# Tuning an antibody against a Fusarium exonuclease domain protein

The target is a 3'-5' exonuclease domain-containing protein from Fusarium, and the sequence used here may be only one domain of it. The binder is an antibody Fv with heavy (HC) and light (LC) chains.

Target: MISSLTVLKDFIDSIPADATLYLDLEGKSLGRNGTLTIVTILVHPIKVTRLIDVQTLGSAAFTTPGTNGKTIKAILEDPQISKCL

Starting antibody: VH: QVQLQQSGAELVKPGASVKLSCKASGYDISNYLTQWVKQRPGQGLEWIGEIHLKLGLINYNQKFKGKATLTVDTSSSTAYMQLSSLTSEDSAVYYCANYPDGSHYWGQGTTLTVSS VL: DVVMTQTPLSLPVSLGDQASISCRSSQSLLSSNGYNYLHWYLQKPGQSPKLLIYKASNRFSGVPDRFSGSGSGTDFTLKISRVEAEDLGVYFCSQSLRIIVTFGGGTKLEIK

A model of the two together, with the target as the first chain:
């Protein structure tokens, strides 16, 4: 479980530019007014799963930059990185 | 410590099915990728497939499609592999492997013997 | 499928010798991020495989520094600078760049 910004930055830095991400979103009352609690990401070709604790980290889970300035938000929006739900 | 504990040796007849288990202690196996590998005596390793229950991900080596079926039981933190229509070619040691938190864990292996 | 070819199949050595094992892939294992998704495992007699080297050149935690990996693209080498008795067993390379994982045929490191 990733519950600190230091560990989150290390994870962001580990994601290859040519990765495929397999994602699951967990939350409370998911819908128009729901909140995310956990984001689960499997990174191919590393084949390692990380669980991001959005309940603890809040919006910082998506906006915190790694060493190269990339954020989870930017990675999820990058059309060169394949995503599967 | 984290361990993958596999079920004990199996002696089965041709044409039967068997269900092998791989239990994770210390974490919920359904949150992570579990891989299965076959090793026949004196031979190399063959990747059978992988399952990630939480992500709904199941991939098989084409050679094992129809032979192997992978499942996970969240309540027991146990991965399963069912092998069907057994032949002598299925006699092997079968390993499960799992990679939680950047670690590399392999079970101890299960020996399957298919004999008449 | 990516075909992995190891040489030699058997490598007899004396203790203290340097050992070198080759692994070739039918397709490049180099990703656009600069990493090669080639890994080395050791299976000691009666044990399950253990990870030694990941992404071509990175020693896994607890692996002695006498083990080193090198290579890029399709050609990879595992070296043991001074073989010890605990190093005996079968070495496998593998690739994880593709969804279907494939292994080399193995190299048995054994005493002359």
């Amino acid at each position: 479980m990733i519950s600190s910004l230091t560990v989150l930055k290390d994870f962001i830095d580990s994601i290859p530019a040519d990765a495929t991400l397999y994602l699951d979103l967990e939350g409370k009352s998911l819908g128009r007014n729901g909140t995310l609690t956990i984001v689960t990401i499997l990174v191919h070709p590393i084949k390692v799963t990380r669980l991001i604790d959005v309940q603890t980290l809040g919006s910082a889970a998506f906006t915190t930059p790694g060493t190269n300035g990339k954020t989870i938000k930017a990675i999820l929006e990058d059309p060169q990185i394949s995503k599967c739900l | 410590q984290v361990q993958l504990q596999q079920s004990g040796a199996e002696l089965v007849k041709p044409g039967a099915s068997v269900k092998l288990s791989c239990k994770a202690s210390g974490y919920d196996i359904s949150n992570y990728l579990t891989q299965w590998v076959k090793q026949r005596p004196g031979q190399g390793l063959e990747w059978i497939g992988e399952i990630h229950l939480k992500l709904g991900l199941i991939n098989y080596n084409q050679k094992f499609k129809g032979k192997a079926t992978l499942t996970v039981d969240t309540s027991s933190s146990t991965a399963y592999m069912q092998l069907s229509s057994l032949t002598s070619e299925d006699s092997a040691v079968y390993y499960c492997a799992n990679y939680p938190d950047g670690s590399h864990y392999w079970g101890q292996g299960t020996t399957l013997t298919v004999s008449s | 499928d990516v075909v992995m070819t190891q040489t030699p199949l058997s490598l007899p050595v004396s203790l203290g010798d340097q050992a070198s094992i080759s692994c070739r892939s039918s397709q490049s294992l180099l990703s656009s991020n600069g990493y090669n998704y080639l890994h080395w495992y050791l299976q000691k007699p009666g044990q399950s495989p253990k990870l030694l080297i990941y992404k071509a050149s990175n020693r896994f935690s607890g692996v002695p520094d006498r083990f080193s990996g090198s290579g890029s693209g399709t050609d990879f080498t595992l070296k043991i600078s001074r073989v010890e008795a605990e190093d005996l067993g079968v070495y496998f390379c593998s690739q994880s760049l593709r969804i279907i994982v494939t292994f080399g045929g193995g190299t048995k490191l054994e005493i002359k």

The site spans strand residues Tyr22 to Glu26 and Thr40 to Leu51, including a loop at Pro45 and Ile46, plus a helix-and-loop edge from Asp13 to Ala17. Antibody residues are marked HC or LC and numbered sequentially along each chain; unmarked residues are the target's.

Every structure and outcome here is computed, and none is measured. Each design is built on, and compared with, the best one so far, called the template.

## Design 1

Q: True or false: HC S30T with HC Y99W weakens predicted binding.

A: False, the antibody becomes a stronger predicted binder. Position 30 in CDR-H1 makes no steady contact either way, and HC Trp99 in CDR-H3 only grazes Lys47, as the tyrosine does. The contacts do not explain the gain. Both substitutions enter the template.

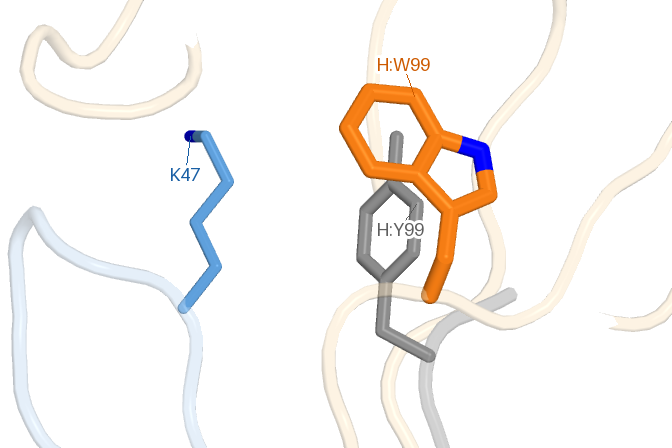
HC Y99W beside Lys47, with the old side chain gray, the new one orange and target residues blue. Throughout, dashed lines are the polar contacts of just the one model drawn; the text goes by what most predictions agree on, which may be fewer bonds.

## Design 2

Q: Do LC N33L, L97Y and V101E strengthen predicted binding?

A: No, it gets weaker. In CDR-L1, LC Leu33 lies against Ser14, Ile15 and Pro16 but cannot make the asparagine's hydrogen bond to the Ser14 backbone. In CDR-L3, LC Tyr97 rests on Pro45 and LC Glu101 adds a salt bridge to Lys47. The lost hydrogen bond may outweigh these additions. The template stands.

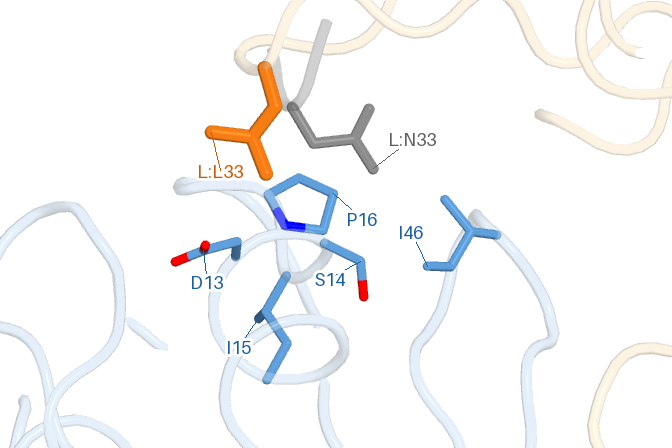
LC N33L with Ser14, Ile15 and Pro16.

## Design 3

Q: Can you tell me whether LC N33L, L97Y and R98S improve or worsen predicted binding?

A: They worsen it sharply. LC Leu33 again gives up the Ser14 hydrogen bond, now contacting only Pro16. LC Tyr97 merely brushes Asp18 and Pro45, and position 98 is marginal as arginine or serine. Little seems to replace the lost polar contact.

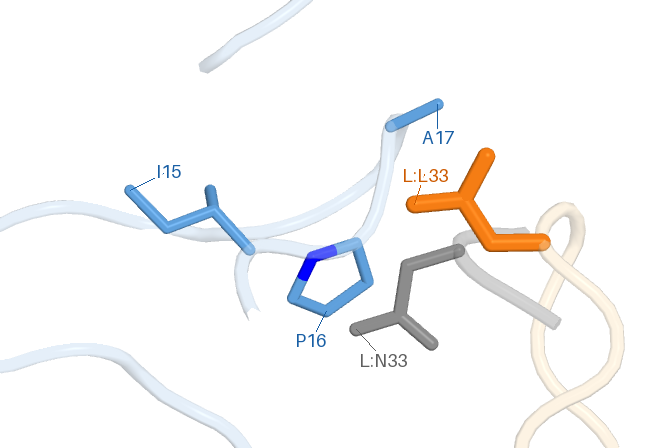
LC N33L with Ile15, Pro16 and Ala17, the old binder overlaid on the new pose.

## Design 4

Q: True or false: HC Q35M, LC N33Q and LC Y37F make a weaker predicted binder.

A: True. LC Gln33 is still an amide, but this longer side chain leaves Ser14 for Ala17 and Asp18, suggesting that reach matters. LC Phe37 keeps Ile46 and adds Pro45, while HC Met35 loses the glutamine's faint touch on Lys47.

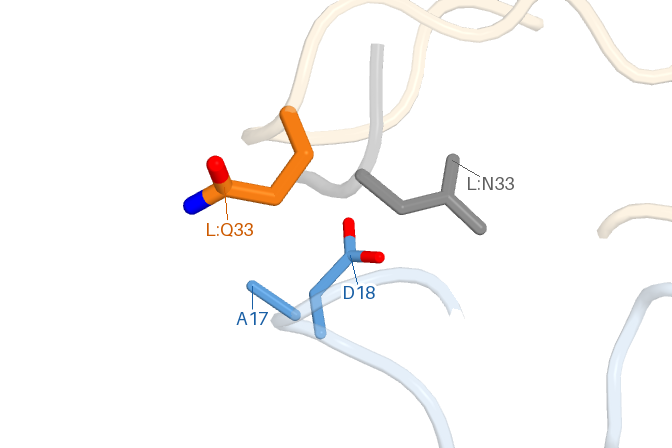
LC N33Q with Ala17 and Asp18, the old binder overlaid on the new pose.

## Design 5

Q: Do HC Y32N and LC I99V strengthen predicted binding?

A: Yes, they do. The smaller LC Val99 in CDR-L3 preserves the isoleucine's packing on His44 and backbone hydrogen bond to Lys47. In CDR-H1, HC Asn32 and its neighbor HC Asn31 let go of Leu51, while HC Asp101 gains contact with Val48. The cause of the gain is unclear, but packing on Leu51 looks dispensable. This becomes the template.

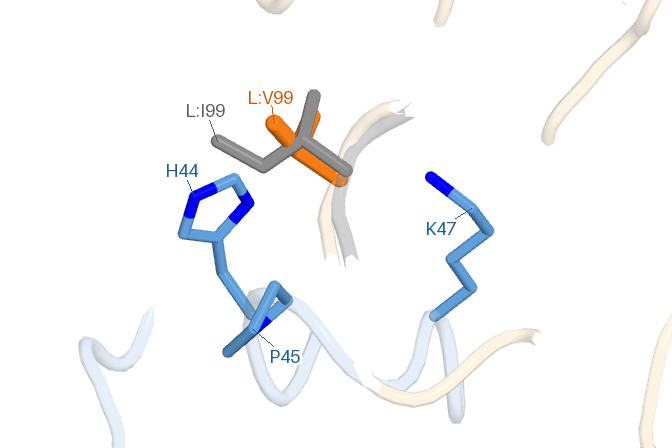
LC I99V with His44, Pro45 and Lys47.

## Design 6

Q: Do HC K54R and LC L97Y improve or worsen modelled binding?

A: They worsen it. HC Arg54 in CDR-H2 keeps the lysine's salt bridges to the acidic Asp24 and Glu26. LC Tyr97 presses on Ile46, which the leucine only skims, and HC His52 loses Leu42. With the charge pairing intact, the bulky tyrosine is the likelier culprit.

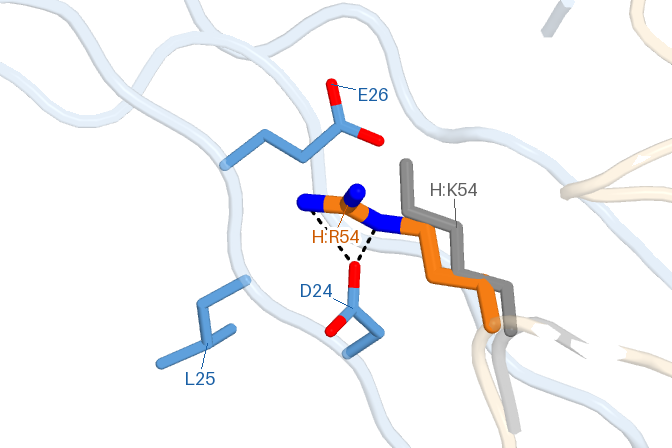
HC K54R with Asp24 and Glu26.

## Design 7

Q: True or false: HC K54R, L57M and P100D weaken predicted binding.

A: False, they strengthen it. HC Arg54 holds the same salt bridges, and HC Met57 in CDR-H2 covers Tyr22 and Leu42 as the leucine does. The clearest change is in CDR-H3, where a proline resting on Lys47 gives way to HC Asp100, which hydrogen-bonds to the Thr49 backbone and takes over the Arg50 salt bridge from HC Asp101. That plausibly helps, though no substitution is tested alone. All three join the template.

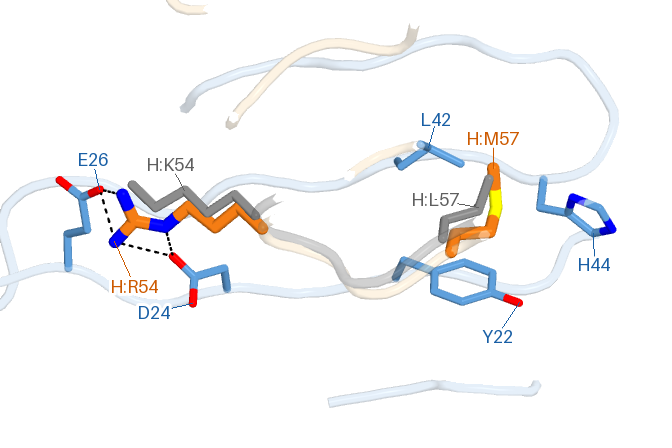
HC K54R and L57M with Tyr22, Asp24, Glu26 and Leu42.

## Design 8

Q: Do HC N31D, M57L and D100P strengthen predicted binding?

A: No, it weakens. HC Pro100 has no polar side chain to offer Thr49 or Arg50, HC Leu57 keeps Tyr22 but loses Leu42, and HC Arg54 loses its bridge to Asp24. New hydrogen bonds to Thr49 from HC His52 and the HC Asp31 backbone apparently cannot compensate.

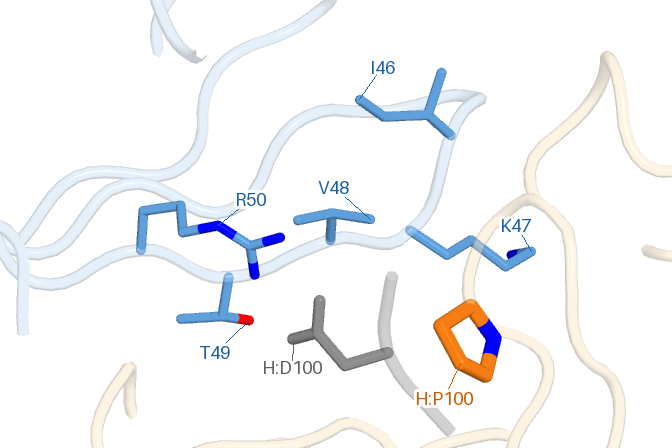
HC D100P with Ile46 through Arg50.

## Design 9

Q: Can you tell me whether HC W99Y and D100P help or hurt predicted binding?

A: They hurt it. HC Tyr99 makes no steady contact, and HC Pro100 only grazes Lys47. HC Asp101 recovers the Arg50 salt bridge, which hints that the Thr49 hydrogen bond, or the placement of the charge, matters too.

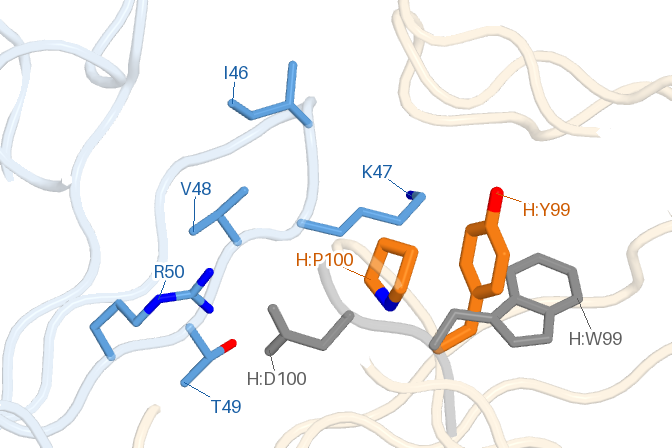
HC D100P and W99Y with Ile46 through Arg50.

## Design 10

Q: True or false: LC S32M with LC L97W makes a weaker predicted binder.

A: True, much weaker. LC Met32 in CDR-L1 trades the serine's hydrogen bond to the Ala17 backbone for simple packing. LC Trp97 settles against Pro16 and Ile46, and LC Asn33 gains backbone partners in Asp13 and Ile15. Despite these additions, two larger side chains may fit this edge poorly.

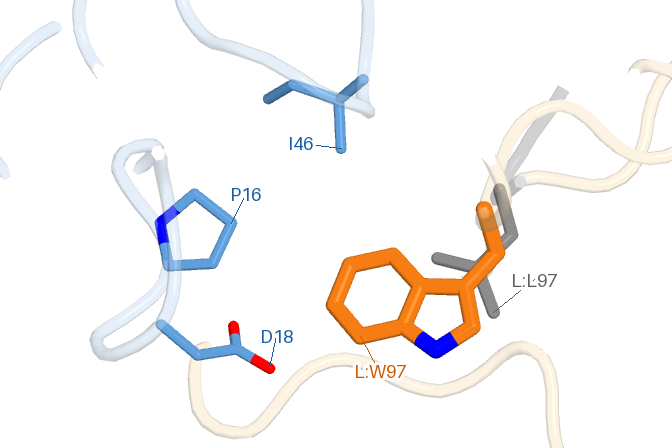
LC L97W with Pro16, Asp18 and Ile46.

## Design 11

Q: Do HC N31L and LC R98K strengthen predicted binding?

A: No, it stays about the same. HC Leu31 skims Thr49 and Leu51, much like the asparagine, and LC Lys98 stays as loosely placed near Pro45 and Lys47 as the arginine. Both positions seem peripheral, and the template is unchanged.

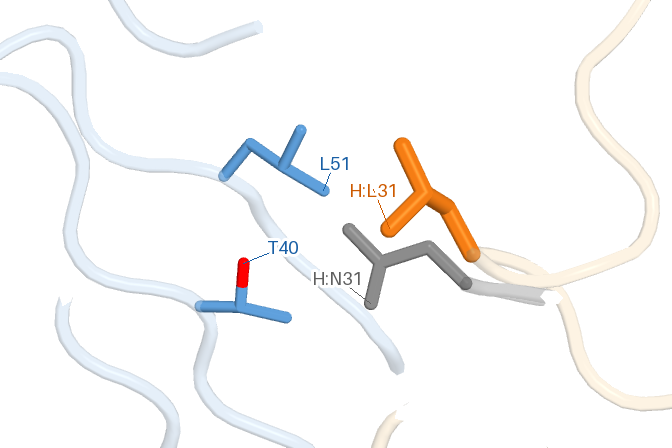
HC N31L with Thr40 and Leu51.

## Design 12

Q: Do HC T34S and LC L97Y improve or worsen modelled binding?

A: They worsen it. HC position 34 has no steady target contact either way, and LC Tyr97 only brushes Asp18, Pro45 and Ile46. The contacts offer no explanation, though tyrosine here again accompanies a loss.

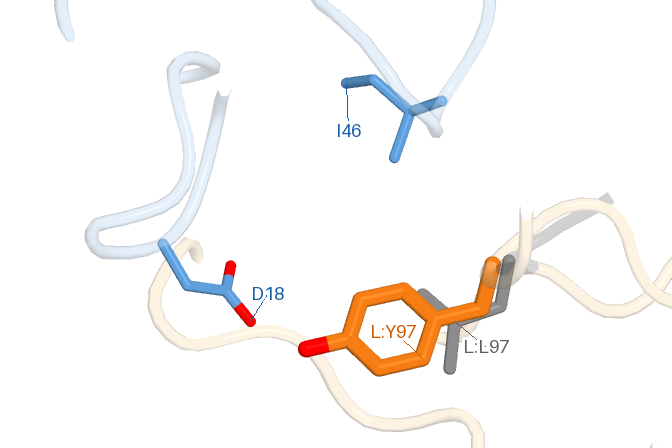
LC L97Y with Asp18 and Ile46.

## Design 13

Q: True or false: HC D100Y with LC V99M weakens predicted binding.

A: True, and by a lot. HC Tyr100 lies on Lys47 and Val48, abandoning the bonds to Thr49 and Arg50. LC Met99 loses the valine's backbone hydrogen bond to Lys47 and its firm contact with His44. The Ser14 hydrogen bond and Asp24 salt bridge also go, suggesting that the added bulk unsettles the whole interface.

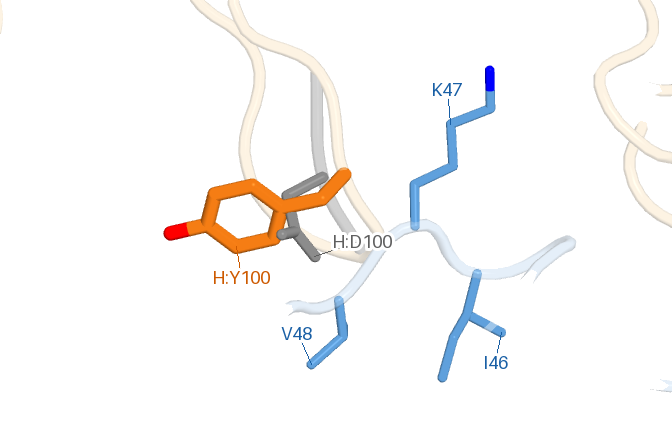
HC D100Y with Ile46, Lys47 and Val48, the old binder overlaid on the new pose.

## Design 14

Q: Do HC N31G, LC S32D and LC L97F strengthen predicted binding?

A: No, it gets weaker. LC Asp32 keeps the Ala17 hydrogen bond and adds Pro16, while HC Gly31 and LC Phe97 remain marginal. Farther away, HC Arg54 loses its Asp24 salt bridge, which may contribute to the drop.

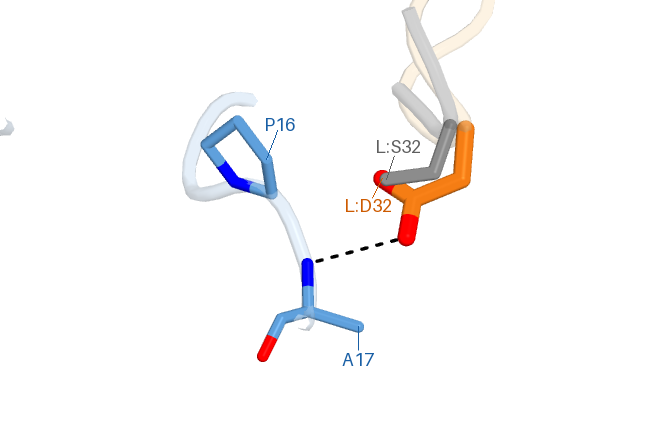
LC S32D with Pro16 and Ala17.

## Design 15

Q: Can you tell me whether HC M57L and LC V101E improve or worsen predicted binding?

A: They worsen it. HC Leu57 retains Tyr22 and Leu42 and adds His44, while LC Glu101 forms a salt bridge with Lys47. The contacts alone would suggest a gain. Lys47 already pairs with HC Glu50, so a second acid may not repay the cost of shedding its water.

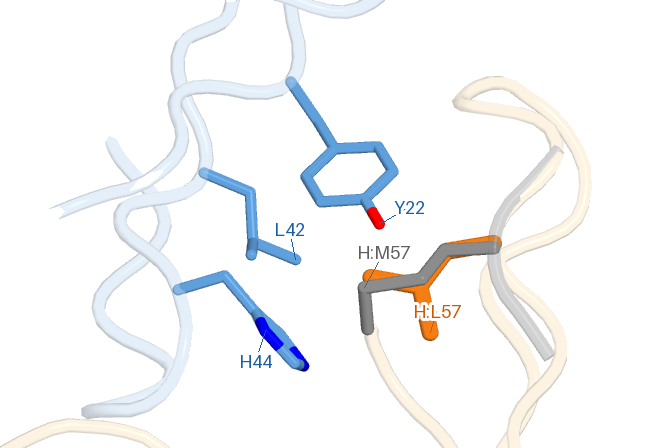
HC M57L with Tyr22, Leu42 and His44.

## Design 16

Q: True or false: HC L33W with HC N59L makes a weaker predicted binder.

A: True, far weaker, and the complex can no longer be modelled with confidence. In the template, HC Leu33 of CDR-H1 sits against Leu42 and Lys47, whereas HC Asn59 of CDR-H2 only skims His44. Tryptophan may be too large for that central spot, but the uncertain structure cannot confirm it.

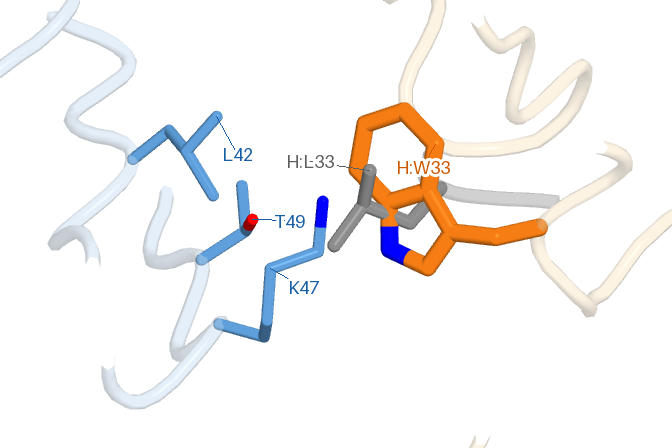
HC L33W with Leu42, Lys47 and Thr49.

## Design 17

Q: Do HC D100Q and LC Y37V strengthen predicted binding?

A: No, it falls steeply. The neutral HC Gln100 touches Thr49 without the aspartate's hydrogen bond, and leaves the Arg50 salt bridge to HC Asp101. LC Val37 still meets Ile46, but LC Asn33 shifts from Ser14 to the backbone of Asp13 and Ile15. Either substitution could be responsible.

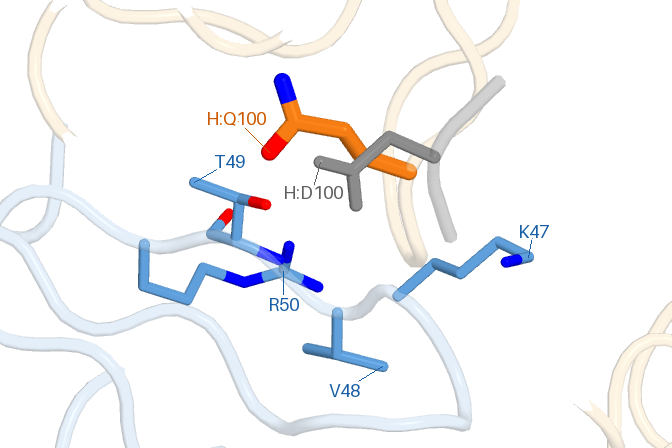
HC D100Q with Lys47 through Arg50.

## Design 18

Q: Do HC M57G and LC S32G improve or worsen modelled binding?

A: They worsen it greatly. Without a side chain, HC Gly57 hardly reaches Tyr22 and Leu42, and LC Gly32 loses the Ala17 hydrogen bond. Glycine probably removes useful contacts in both loops and may also loosen them.

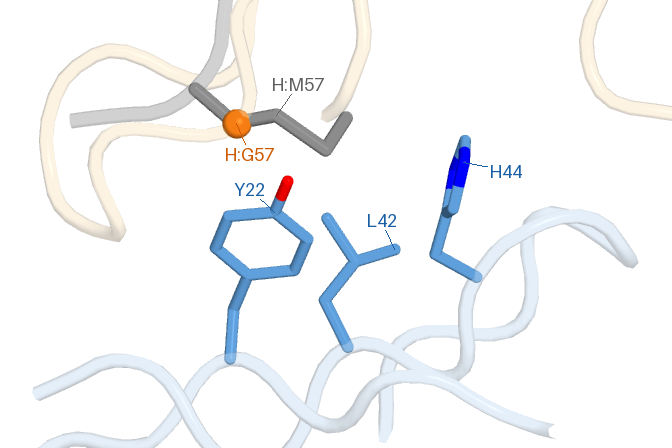
HC M57G with Tyr22, Leu42 and His44.

## What this target wants

Design 7 is the best overall, predicted to bind far better than the starting antibody through a confidently modelled interface. It carries HC S30T, Y32N, K54R, L57M, Y99W and P100D, plus LC I99V.

Final antibody: VH: QVQLQQSGAELVKPGASVKLSCKASGYDITNNLTQWVKQRPGQGLEWIGEIHLRLGMINYNQKFKGKATLTVDTSSSTAYMQLSSLTSEDSAVYYCANWDDGSHYWGQGTTLTVSS VL: DVVMTQTPLSLPVSLGDQASISCRSSQSLLSSNGYNYLHWYLQKPGQSPKLLIYKASNRFSGVPDRFSGSGSGTDFTLKISRVEAEDLGVYFCSQSLRVIVTFGGGTKLEIK

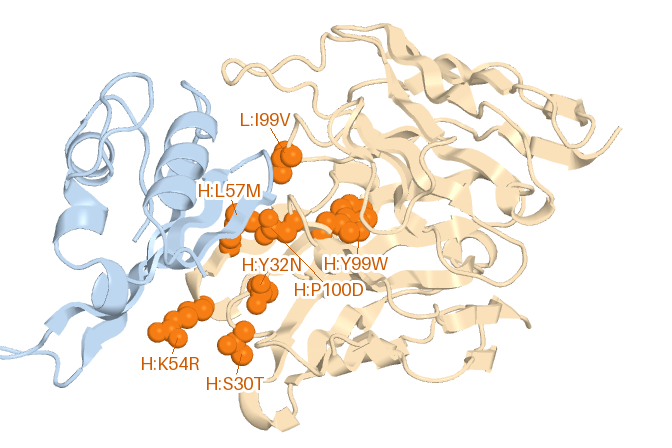
The final complex, with the target pale blue, the binder pale orange and side chains that differ from the start as orange spheres.

The predictions favor matched charges around a hydrophobic patch: a positive side chain at HC 54 for Asp24 and Glu26, HC Glu50 for Lys47, and a short acid at HC 100 for Arg50 and the Thr49 backbone. HC Leu33, Leu55 and Met57, with HC His52, cover the patch around Tyr22 and Leu42.

On the light chain, they favor small hydrogen-bonding residues, LC Ser32 and Asn33, for the exposed backbone at Ala17 and Ser14. LC Tyr37 rests on Ile46, and compact valines at LC 99 and 101 sit against His44 and Lys47.

They disfavor aromatics at LC 97, glutamate at LC 101, replacing HC Asp100 or LC Asn33, extra bulk at HC 33 or LC 99, and glycine at HC 57 or LC 32. Because substitutions are always tested in groups, these are trends, and more contacts alone do not reliably improve predicted binding.